The target is the bacterial S4 domain protein YaaA, or one domain of it: MKEKIFLTSEYMTLGQMLKEASIISSGGQAKWFLAENSVFVDGELENRRGRKLYSGMMIEIPSYGTYFIAKQASDAAE

The starting binder is a nanobody of 120 residues: QVQLVETGGGLVQAGGSLRLSCAASGNISSIYHMGWFRQAPGKQRELVAAITIRGRPVYADSVKGRFTISRDNTKGSVYLQMNSLKPEDTAVYYCAALQYYSDDSSELYWGRGTQVTVSS

Predicted starting complex, target first:
């Protein structure tokens, strides 16, 4: 399943993305989640909850889905 | 710093098996998640399998049920048992390891790769 996550600023952190996607309910849960689950940013292993995610990046989380980081609806027009 | 060395690749007939090993050296106590990736000629590198520091594995759909990843945290080693090999599995297989420092700091290390060739 693919899902778009829309930025409200230049970037969001991986921890913020996990919360925005409703995978976790608080920032404190991000450390636990990343220790228990493999996460891939543009195909590379990632475990930092502070990793900055910019428009155009793809986050894959096995068993949860694939998340595409986008500026609001402008990605669809381009 | 961490150095990774893969062994166990080679030529094998379709339906056969191989076991890849990856040995880490250097500061192995800070190694976190580990994995195996592969790259066939003319294609981008793709995930094969990864395993978390707590031992939870994940697999690419194309290898589920045929490949098994495991790790030995004491040695800083990760292994890939490859069964029921197909010609489509032919690629250079790379070991990868995350070295974790903090919420904002980690480093991903790659091995040199080992060739796996599956003949039909």
């Amino acid at each position: 399943m693919k899902e778009k996550i829309f930025l409200t600023s230049e970037y969001m952190t991986l921890g913020q993305m996990l919360k925005e996607a409703s995978i976790i309910s608080s920032g404190g849960q991000a450390k636990w989640f990343l220790a228990e689950n493999s996460v891939f940013v543009d195909g590379e292993l990632e475990n930092r909850r502070g990793r900055k995610l910019y428009s155009g990046m793809m986050i894959e989380i096995p068993s949860y889905g694939t998340y595409f980081i986008a500026k609001q609806a402008s990605d669809a027009a381009e | 710093q961490v150095q990774l060395v893969e062994t166990g690749g080679g030529l094998v007939q379709a339906g056969g098996s191989l076991r890849l090993s990856c040995a880490a050296s250097g500061n192995i106590s800070s190694i976190y998640h580990m994995g195996w990736f592969r790259q066939a000629p003319g294609k981008q590198r793709e995930l094969v399998a990864a395993i978390t520091i707590r031992g939870r594995p994940v697999y690419a759909d194309s290898v589920k049920g045929r490949f098994t990843i495991s790790r030995d945290n004491t040695k800083g080693s990760v292994y890939l048992q490859m069964n029921s090999l197909k010609p489509e599995d032919t690629a250079v297989y790379y070991c990868a390891a995350l070295q974790y420092y903090s919420d904002d700091s980690s480093e991903l290390y790659w091995g040199r790769g080992t060739q796996v060739t599956v003949s039909s």

The site on the target runs from a helical stretch around K31 to E36 into loops that include N37, F40, L45 to G50 and P62. The binder's CDR1 and CDR2 meet the helix and its surroundings, two framework residues rest on the hydrophobic patch of target F40 and L45, and CDR3 follows target E44 to G50. Numbering is sequential along each chain, with no antibody scheme applied.

All structures here are modeled, and the binding effects estimated from them have not been tested by experiment. Each design is made from and compared with the best so far, called the reference, which is initially the starting nanobody.

Should I expect D104->T to leave binding to the target intact, or change it?

Prediction: Leave it essentially intact. Binder D104, in CDR3, forms a hydrogen bond to target R48 through its backbone, which a new side chain need not disturb. Threonine keeps that bond and adds contact with target G50, to no clear benefit. The reference stays.

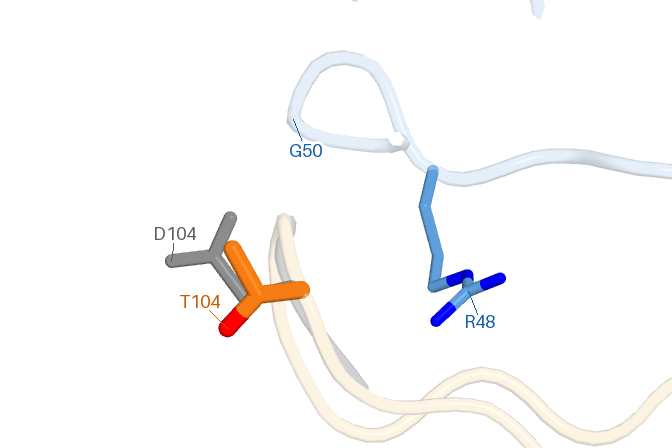
D104->T beside target R48 and G50, with the old side chain in gray, the new one in orange and target residues in blue. Only one of the repeated predictions is pictured each time, with dashes for its possible hydrogen bonds; some don't hold up in repeat predictions, and the text doesn't count them.

True or false: R54->G/L98->F makes the nanobody a weaker binder.

Prediction: True, it becomes far weaker. In the reference, binder R54 lies against target W32, A35 and E36 and forms a salt bridge with E36, while binder L98 sits on target L45, E46 and N47. Glycine gives up the charge pair, and phenylalanine may be too bulky for the leucine's place. The design cannot be reliably placed on the target, so either could be responsible.

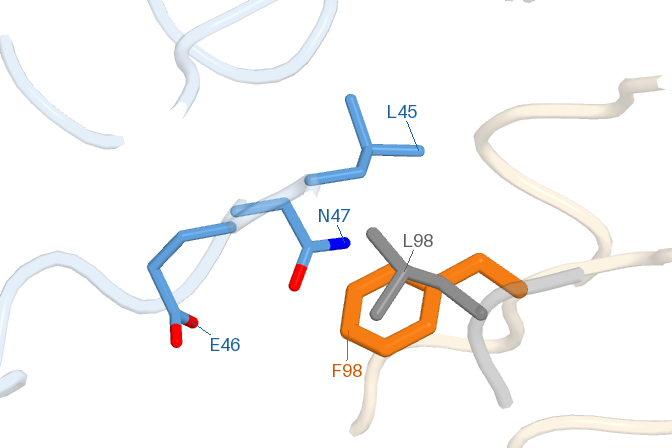
L98->F with target L45, E46 and N47.

Does I53->S strengthen binding to the target?

Prediction: No, binding gets much weaker. Binder I53, in CDR2, only grazes target A35, and the serine design has no dependable bound arrangement. So slight a contact does not explain the loss, although isoleucine may help shape the loop.

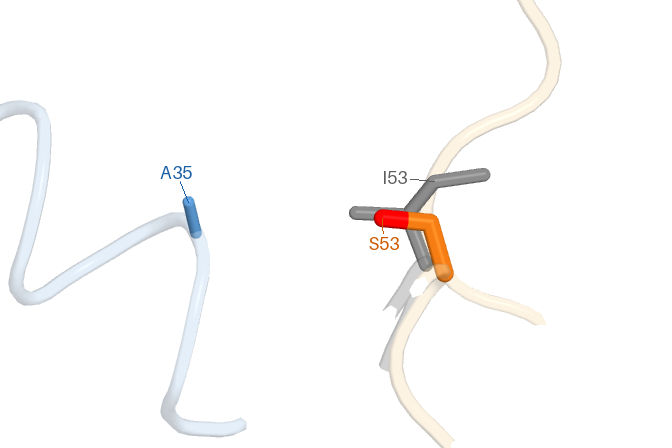
I53->S near target A35.

After the D103->Q substitution, does binding go down?

Prediction: Yes, it goes down. Binder D103, in CDR3, rests on target R49, pairs with its positive charge and shares a backbone hydrogen bond with target G50. Glutamine is longer and neutral, so the missing salt bridge is a plausible cause, though the new contacts are uncertain.

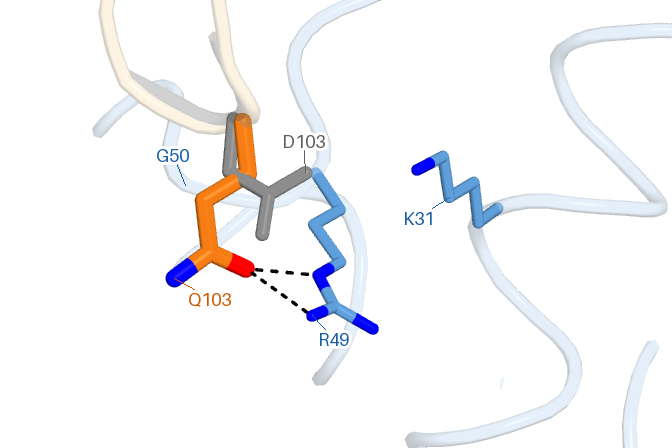
D103->Q with target K31, R49 and G50.

Should I expect D103->N to preserve binding, or change it?

Prediction: Change it, for the worse. Asparagine is nearly the same size as aspartate but cannot form the salt bridge to target R49. No trustworthy complex emerges, yet a loss with so similar a shape suggests that the charge contributes.

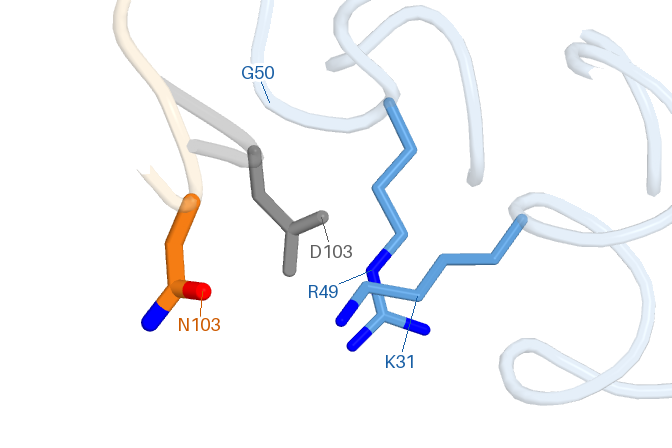
D103->N laid onto the earlier design's pose, with target K31, R49 and G50.

True or false: S30->R/D104->T/S105->N weakens binding.

Prediction: False, binding becomes stronger, and this design is the new reference. Binder position 30, in CDR1, has no lasting target contact before or after, and position 105 brushes target R48 in both cases. Binder T104 touches target G50, while the backbone bond to R48 disappears.

Elsewhere, binder H33 gains a hydrogen bond to the backbone of target N37 and contacts with S38 and L45. Binder Y32 eases off target N47, and binder T52 off target E36. D104->T alone changes little, so the gain probably involves the other substitutions or the combination. All three carry forward.

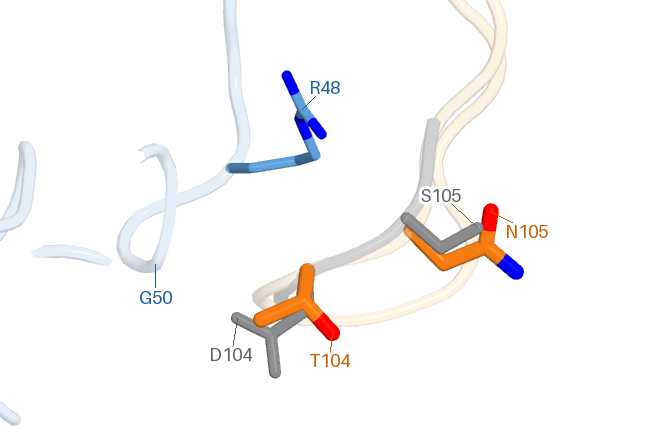
D104->T and S105->N with target R48 and G50.

Does V58->S/T104->D tighten the nanobody's hold on the target?

Prediction: No, the hold becomes far weaker. Binder V58, in CDR2, covers target F40 and P62, a nonpolar surface that should suit valine better than a small polar serine. Restoring aspartate also removes the threonine that touches target G50. The resulting complex is too uncertain to interpret, and this design does not separate the two effects.

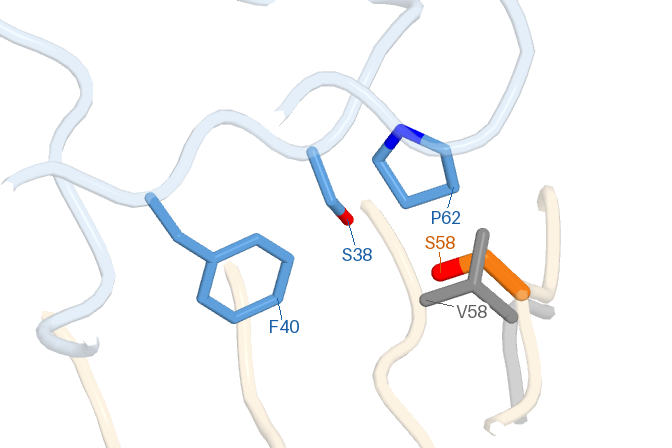
V58->S with target S38, F40 and P62.

With T52->Q/I53->N/Y100->W in place, does binding fall?

Prediction: Yes, it falls sharply. In the reference, binder T52 contacts target N37, binder Y100 contacts target N47, and binder I53 has no regular partner. Larger residues at 52 and 100 could crowd the interface, and a polar residue at 53 could unsettle CDR2. Without a credible bound structure, the cause stays open.

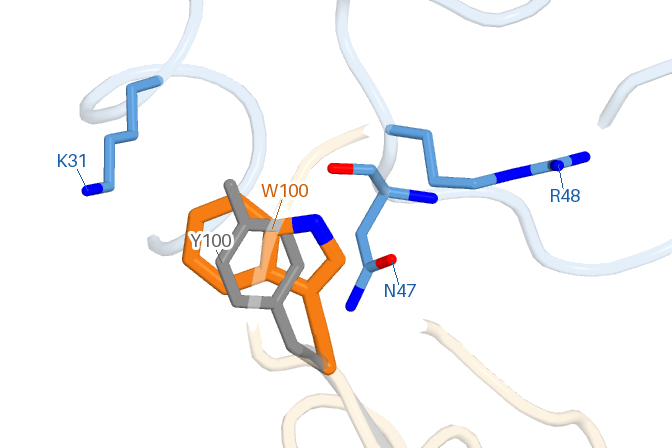
Y100->W overlaid on the earlier design's pose, with target K31, N47 and R48.

Should I expect Y32->E/I51->N/L98->P to leave binding as it is, or change it?

Prediction: Change it, greatly for the worse. Binder Y32 and I51 only skim target N47 and S38, respectively, whereas binder L98 nestles against target L45 to N47. Proline would remove much of that packing and constrain the CDR3 backbone. It is a reasonable suspect, but it is one of three changes in a design whose placement is unresolved.

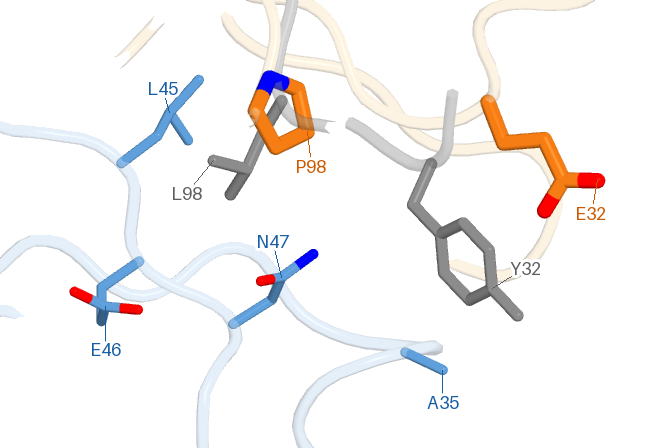
L98->P and Y32->E laid onto the earlier design's pose, with target A35, L45, E46 and N47.

True or false: Y32->R/I53->S/T104->D gives a weaker binder.

Prediction: True, it is weaker. Binder R32 leans on target A35, where the tyrosine only grazes target N47. Binder position 53 still has no persistent contact, and D104 reaches target R48 and G50 only faintly, in place of threonine's packing on G50. I53->S is harmful alone in the starting nanobody and may contribute here, but its share is unknown.

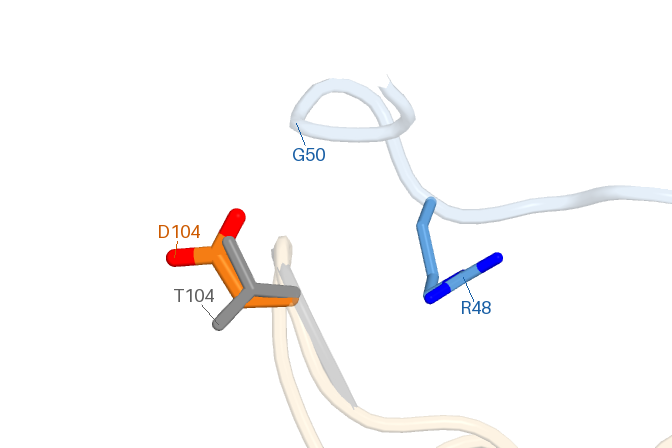
T104->D with target R48 and G50.

Does H33->F strengthen binding?

Prediction: No, binding gets far weaker. Binder H33, in CDR1, forms hydrogen bonds to the backbone of target L34 and N37 while touching A35, S38 and L45. Phenylalanine offers a larger ring with no nitrogens for hydrogen bonding. Its bound position is unclear, but the result suggests that this spot needs histidine's polarity, its compact size, or both.

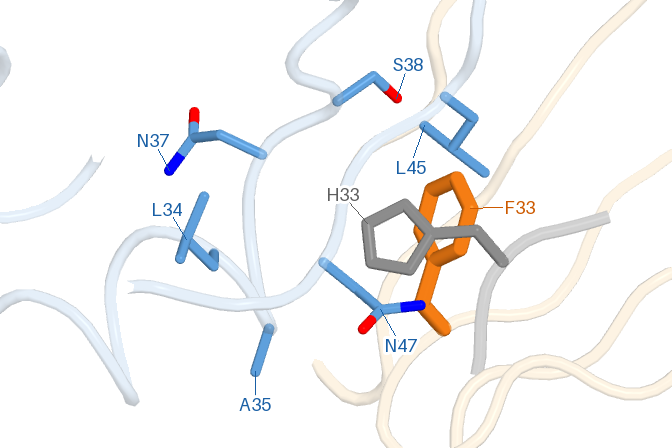
H33->F among target L34, A35, N37, S38, L45 and N47.

After I53->L/R56->Y/L98->S, does binding drop?

Prediction: Yes, it drops a long way. The change at binder position 53 is conservative and involves no stable target contact. The others replace binder R56, which hydrogen-bonds to target N37, and shrink the leucine that covers target L45 to N47. Either loss could matter, and there is no reliable complex to distinguish them.

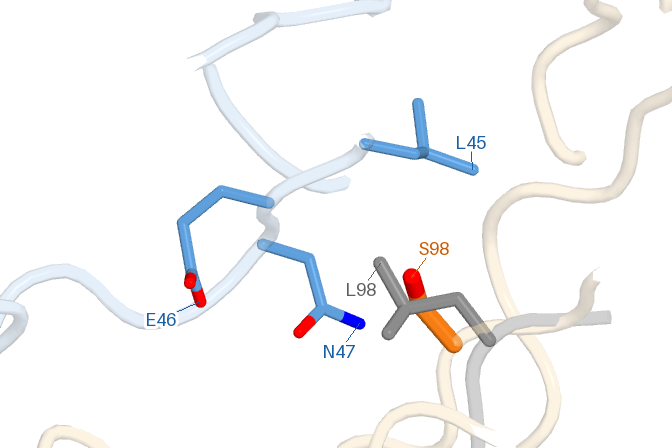
L98->S with target L45, E46 and N47.

Should I expect Y101->L to leave binding intact, or change it?

Prediction: Change it, for the better, so L101 joins the reference. Neither residue at this CDR3 position makes sustained contact with the target. Binder H33 trades contact with target S38 for N47, and binder A50 loses contact with target F40. These shifts do not readily explain the gain, which may come from the loop's conformation.

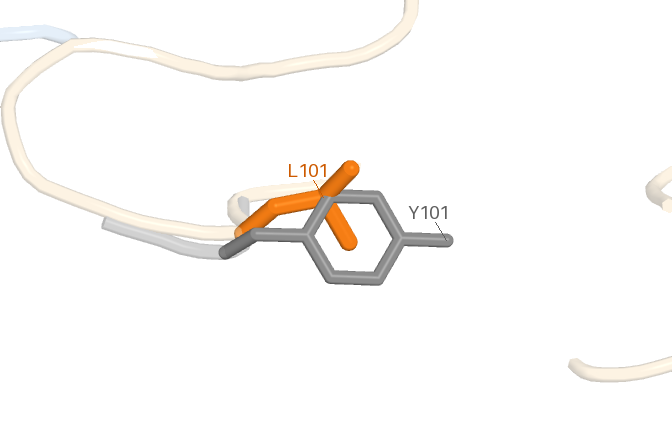
Y101->L, with no target residue close enough to be drawn.

True or false: P57->A/V58->S makes the nanobody bind more weakly.

Prediction: True, much more weakly. Binder position 57 has no consistent target contact as proline or alanine. Binder V58 spans target S38, F40 and P62, but serine retains only P62. Lost hydrophobic packing on F40 would fit both designs containing V58->S, although neither tests it alone.

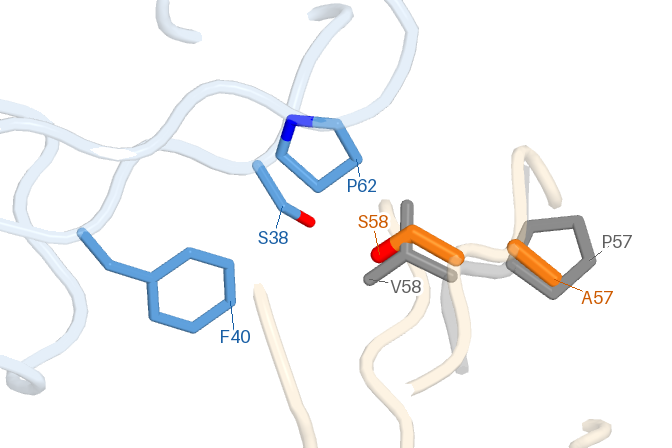
V58->S and P57->A with target S38, F40 and P62.

Does Y32->Q strengthen binding to the target?

Prediction: Yes, it strengthens binding, and the design becomes the reference. Binder Y32, in CDR1, has only glancing contact with target A35 and N47. Glutamine settles against A35 and forms a hydrogen bond to N47, so its flexible amide appears to fit better than the rigid ring. Binder H33 also shifts from target N47 back to S38.

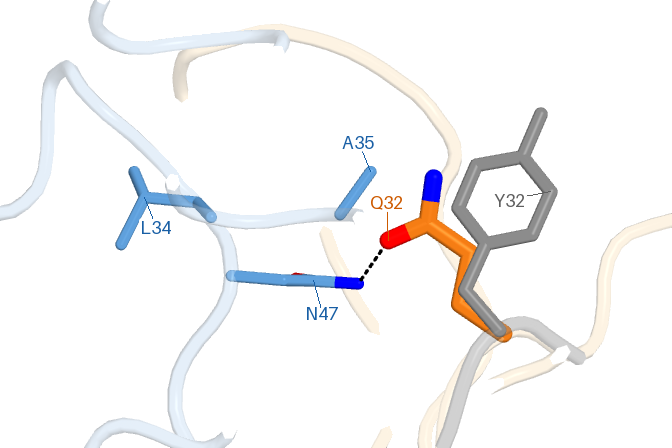
Y32->Q with target L34, A35 and N47.

Once P57->A/Q99->E is introduced, does binding go down?

Prediction: No, it goes up instead, and both substitutions enter the reference. Binder A57 makes no regular target contact, while position 99, in CDR3, goes from brushing target N47 to forming a backbone hydrogen bond with it. Binder H33 loses its bond to target N37, and binder H33 and V58 both lose target S38.

The new bond may account for the gain, but neither substitution is tested alone. Because it uses the backbone, it is no evidence of a charge pair involving glutamate.

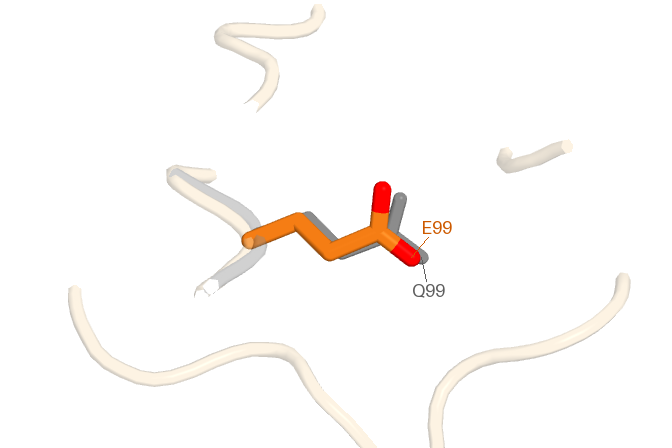
Q99->E, with no target residue near enough to be drawn.

Should I expect T104->W to preserve binding, or alter it?

Prediction: Preserve it at about the same level, so the reference keeps threonine. Tryptophan retains contact with target G50 but loses the backbone bond to target R48. Binder T52 and L108 pick up target E36 and E44, respectively. Position 104 seems to have room for a large side chain without profiting from it.

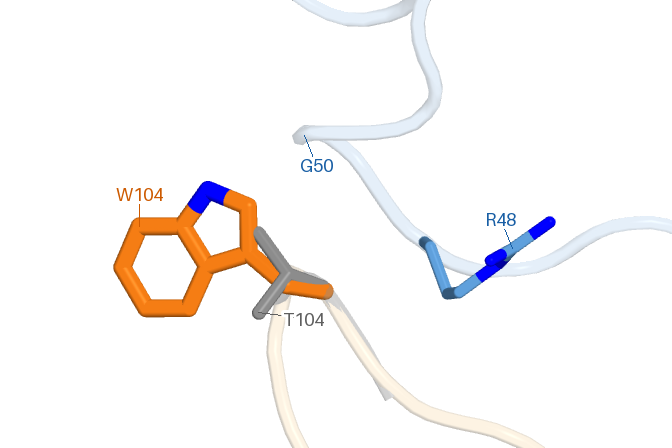
T104->W with target R48 and G50.

True or false: L98->N makes the nanobody a weaker binder.

Prediction: True, it becomes far weaker. Asparagine still touches target L45 and N47 and even adds a hydrogen bond to N47, but it loses E46. Binder D103 also loses a backbone bond to target R49. New contacts from binder F37 and A50 to target F40, and from binder L108 to target E44, do not compensate. Leucine's nonpolar packing is apparently worth more here than an extra hydrogen bond.

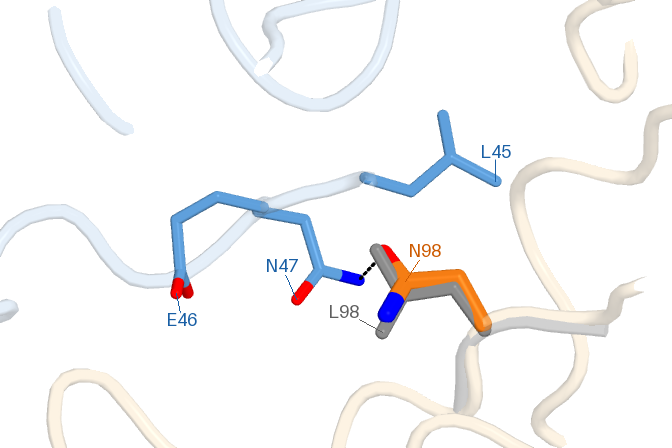
L98->N with target L45, E46 and N47.

Does Y100->S/S102->L/D103->E improve binding?

Prediction: No, binding gets much weaker. Binder Y100 lies across target K31 and N47, whereas serine hardly reaches N47. Binder position 102 loses its faint contact with target R48. Binder E103 keeps the salt bridge to target R49 but loses the packing there and the backbone bonds to R49 and G50. Its extra length may displace the loop, though the loss of tyrosine could matter as much.

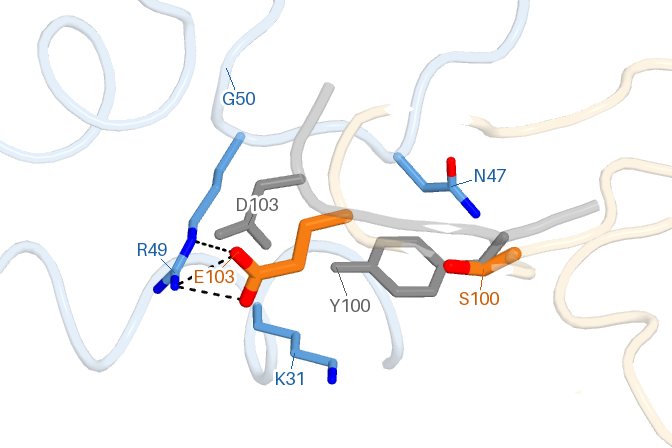
D103->E and Y100->S with target K31, N47, R49 and G50.

The best design overall carries S30->R/Y32->Q/P57->A/Q99->E/Y101->L/D104->T/S105->N. It is predicted to bind far better than the starting nanobody, and its interface is modeled with confidence.

Its sequence is: QVQLVETGGGLVQAGGSLRLSCAASGNISRIQHMGWFRQAPGKQRELVAAITIRGRAVYADSVKGRFTISRDNTKGSVYLQMNSLKPEDTAVYYCAALEYLSDTNSELYWGRGTQVTVSS

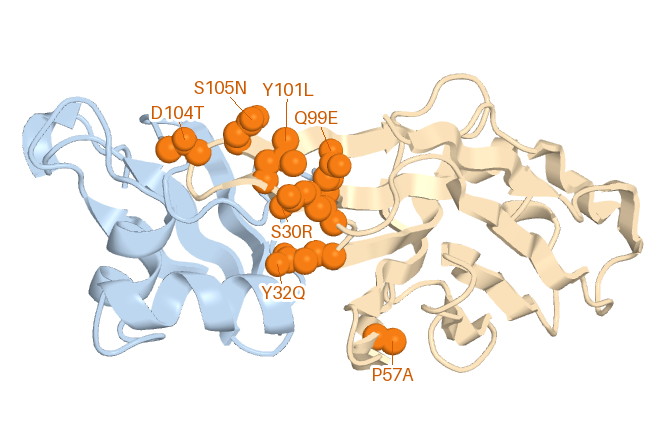
The whole final complex, with the target in pale blue, the binder in pale orange and side chains that differ from the start as orange spheres.

For this target, the predictions favor hydrophobic packing surrounded by well-placed polar groups. Single substitutions support three binder contacts most directly: histidine at 33, bonded to the backbone of target L34; leucine at 98, against target L45 to N47; and aspartate at 103, paired with target R49. They also favor glutamine at binder position 32, which reaches target N47.

Combined substitutions give more tentative support to nonpolar binder V58 over target F40 and P62, aromatic binder Y100 across target K31 and N47, binder R54 and R56 facing target E36 and N37, and the backbone bond from binder E99 to target N47. Residues with little direct contact count too, with isoleucine preferred at binder position 53 and leucine at 101, while position 104 is comparatively tolerant.

The predictions advise against phenylalanine at binder position 33, serine at 53 and probably at 58, a neutral amide at 103, and trading the leucine at 98 for a polar residue, even one that adds a hydrogen bond.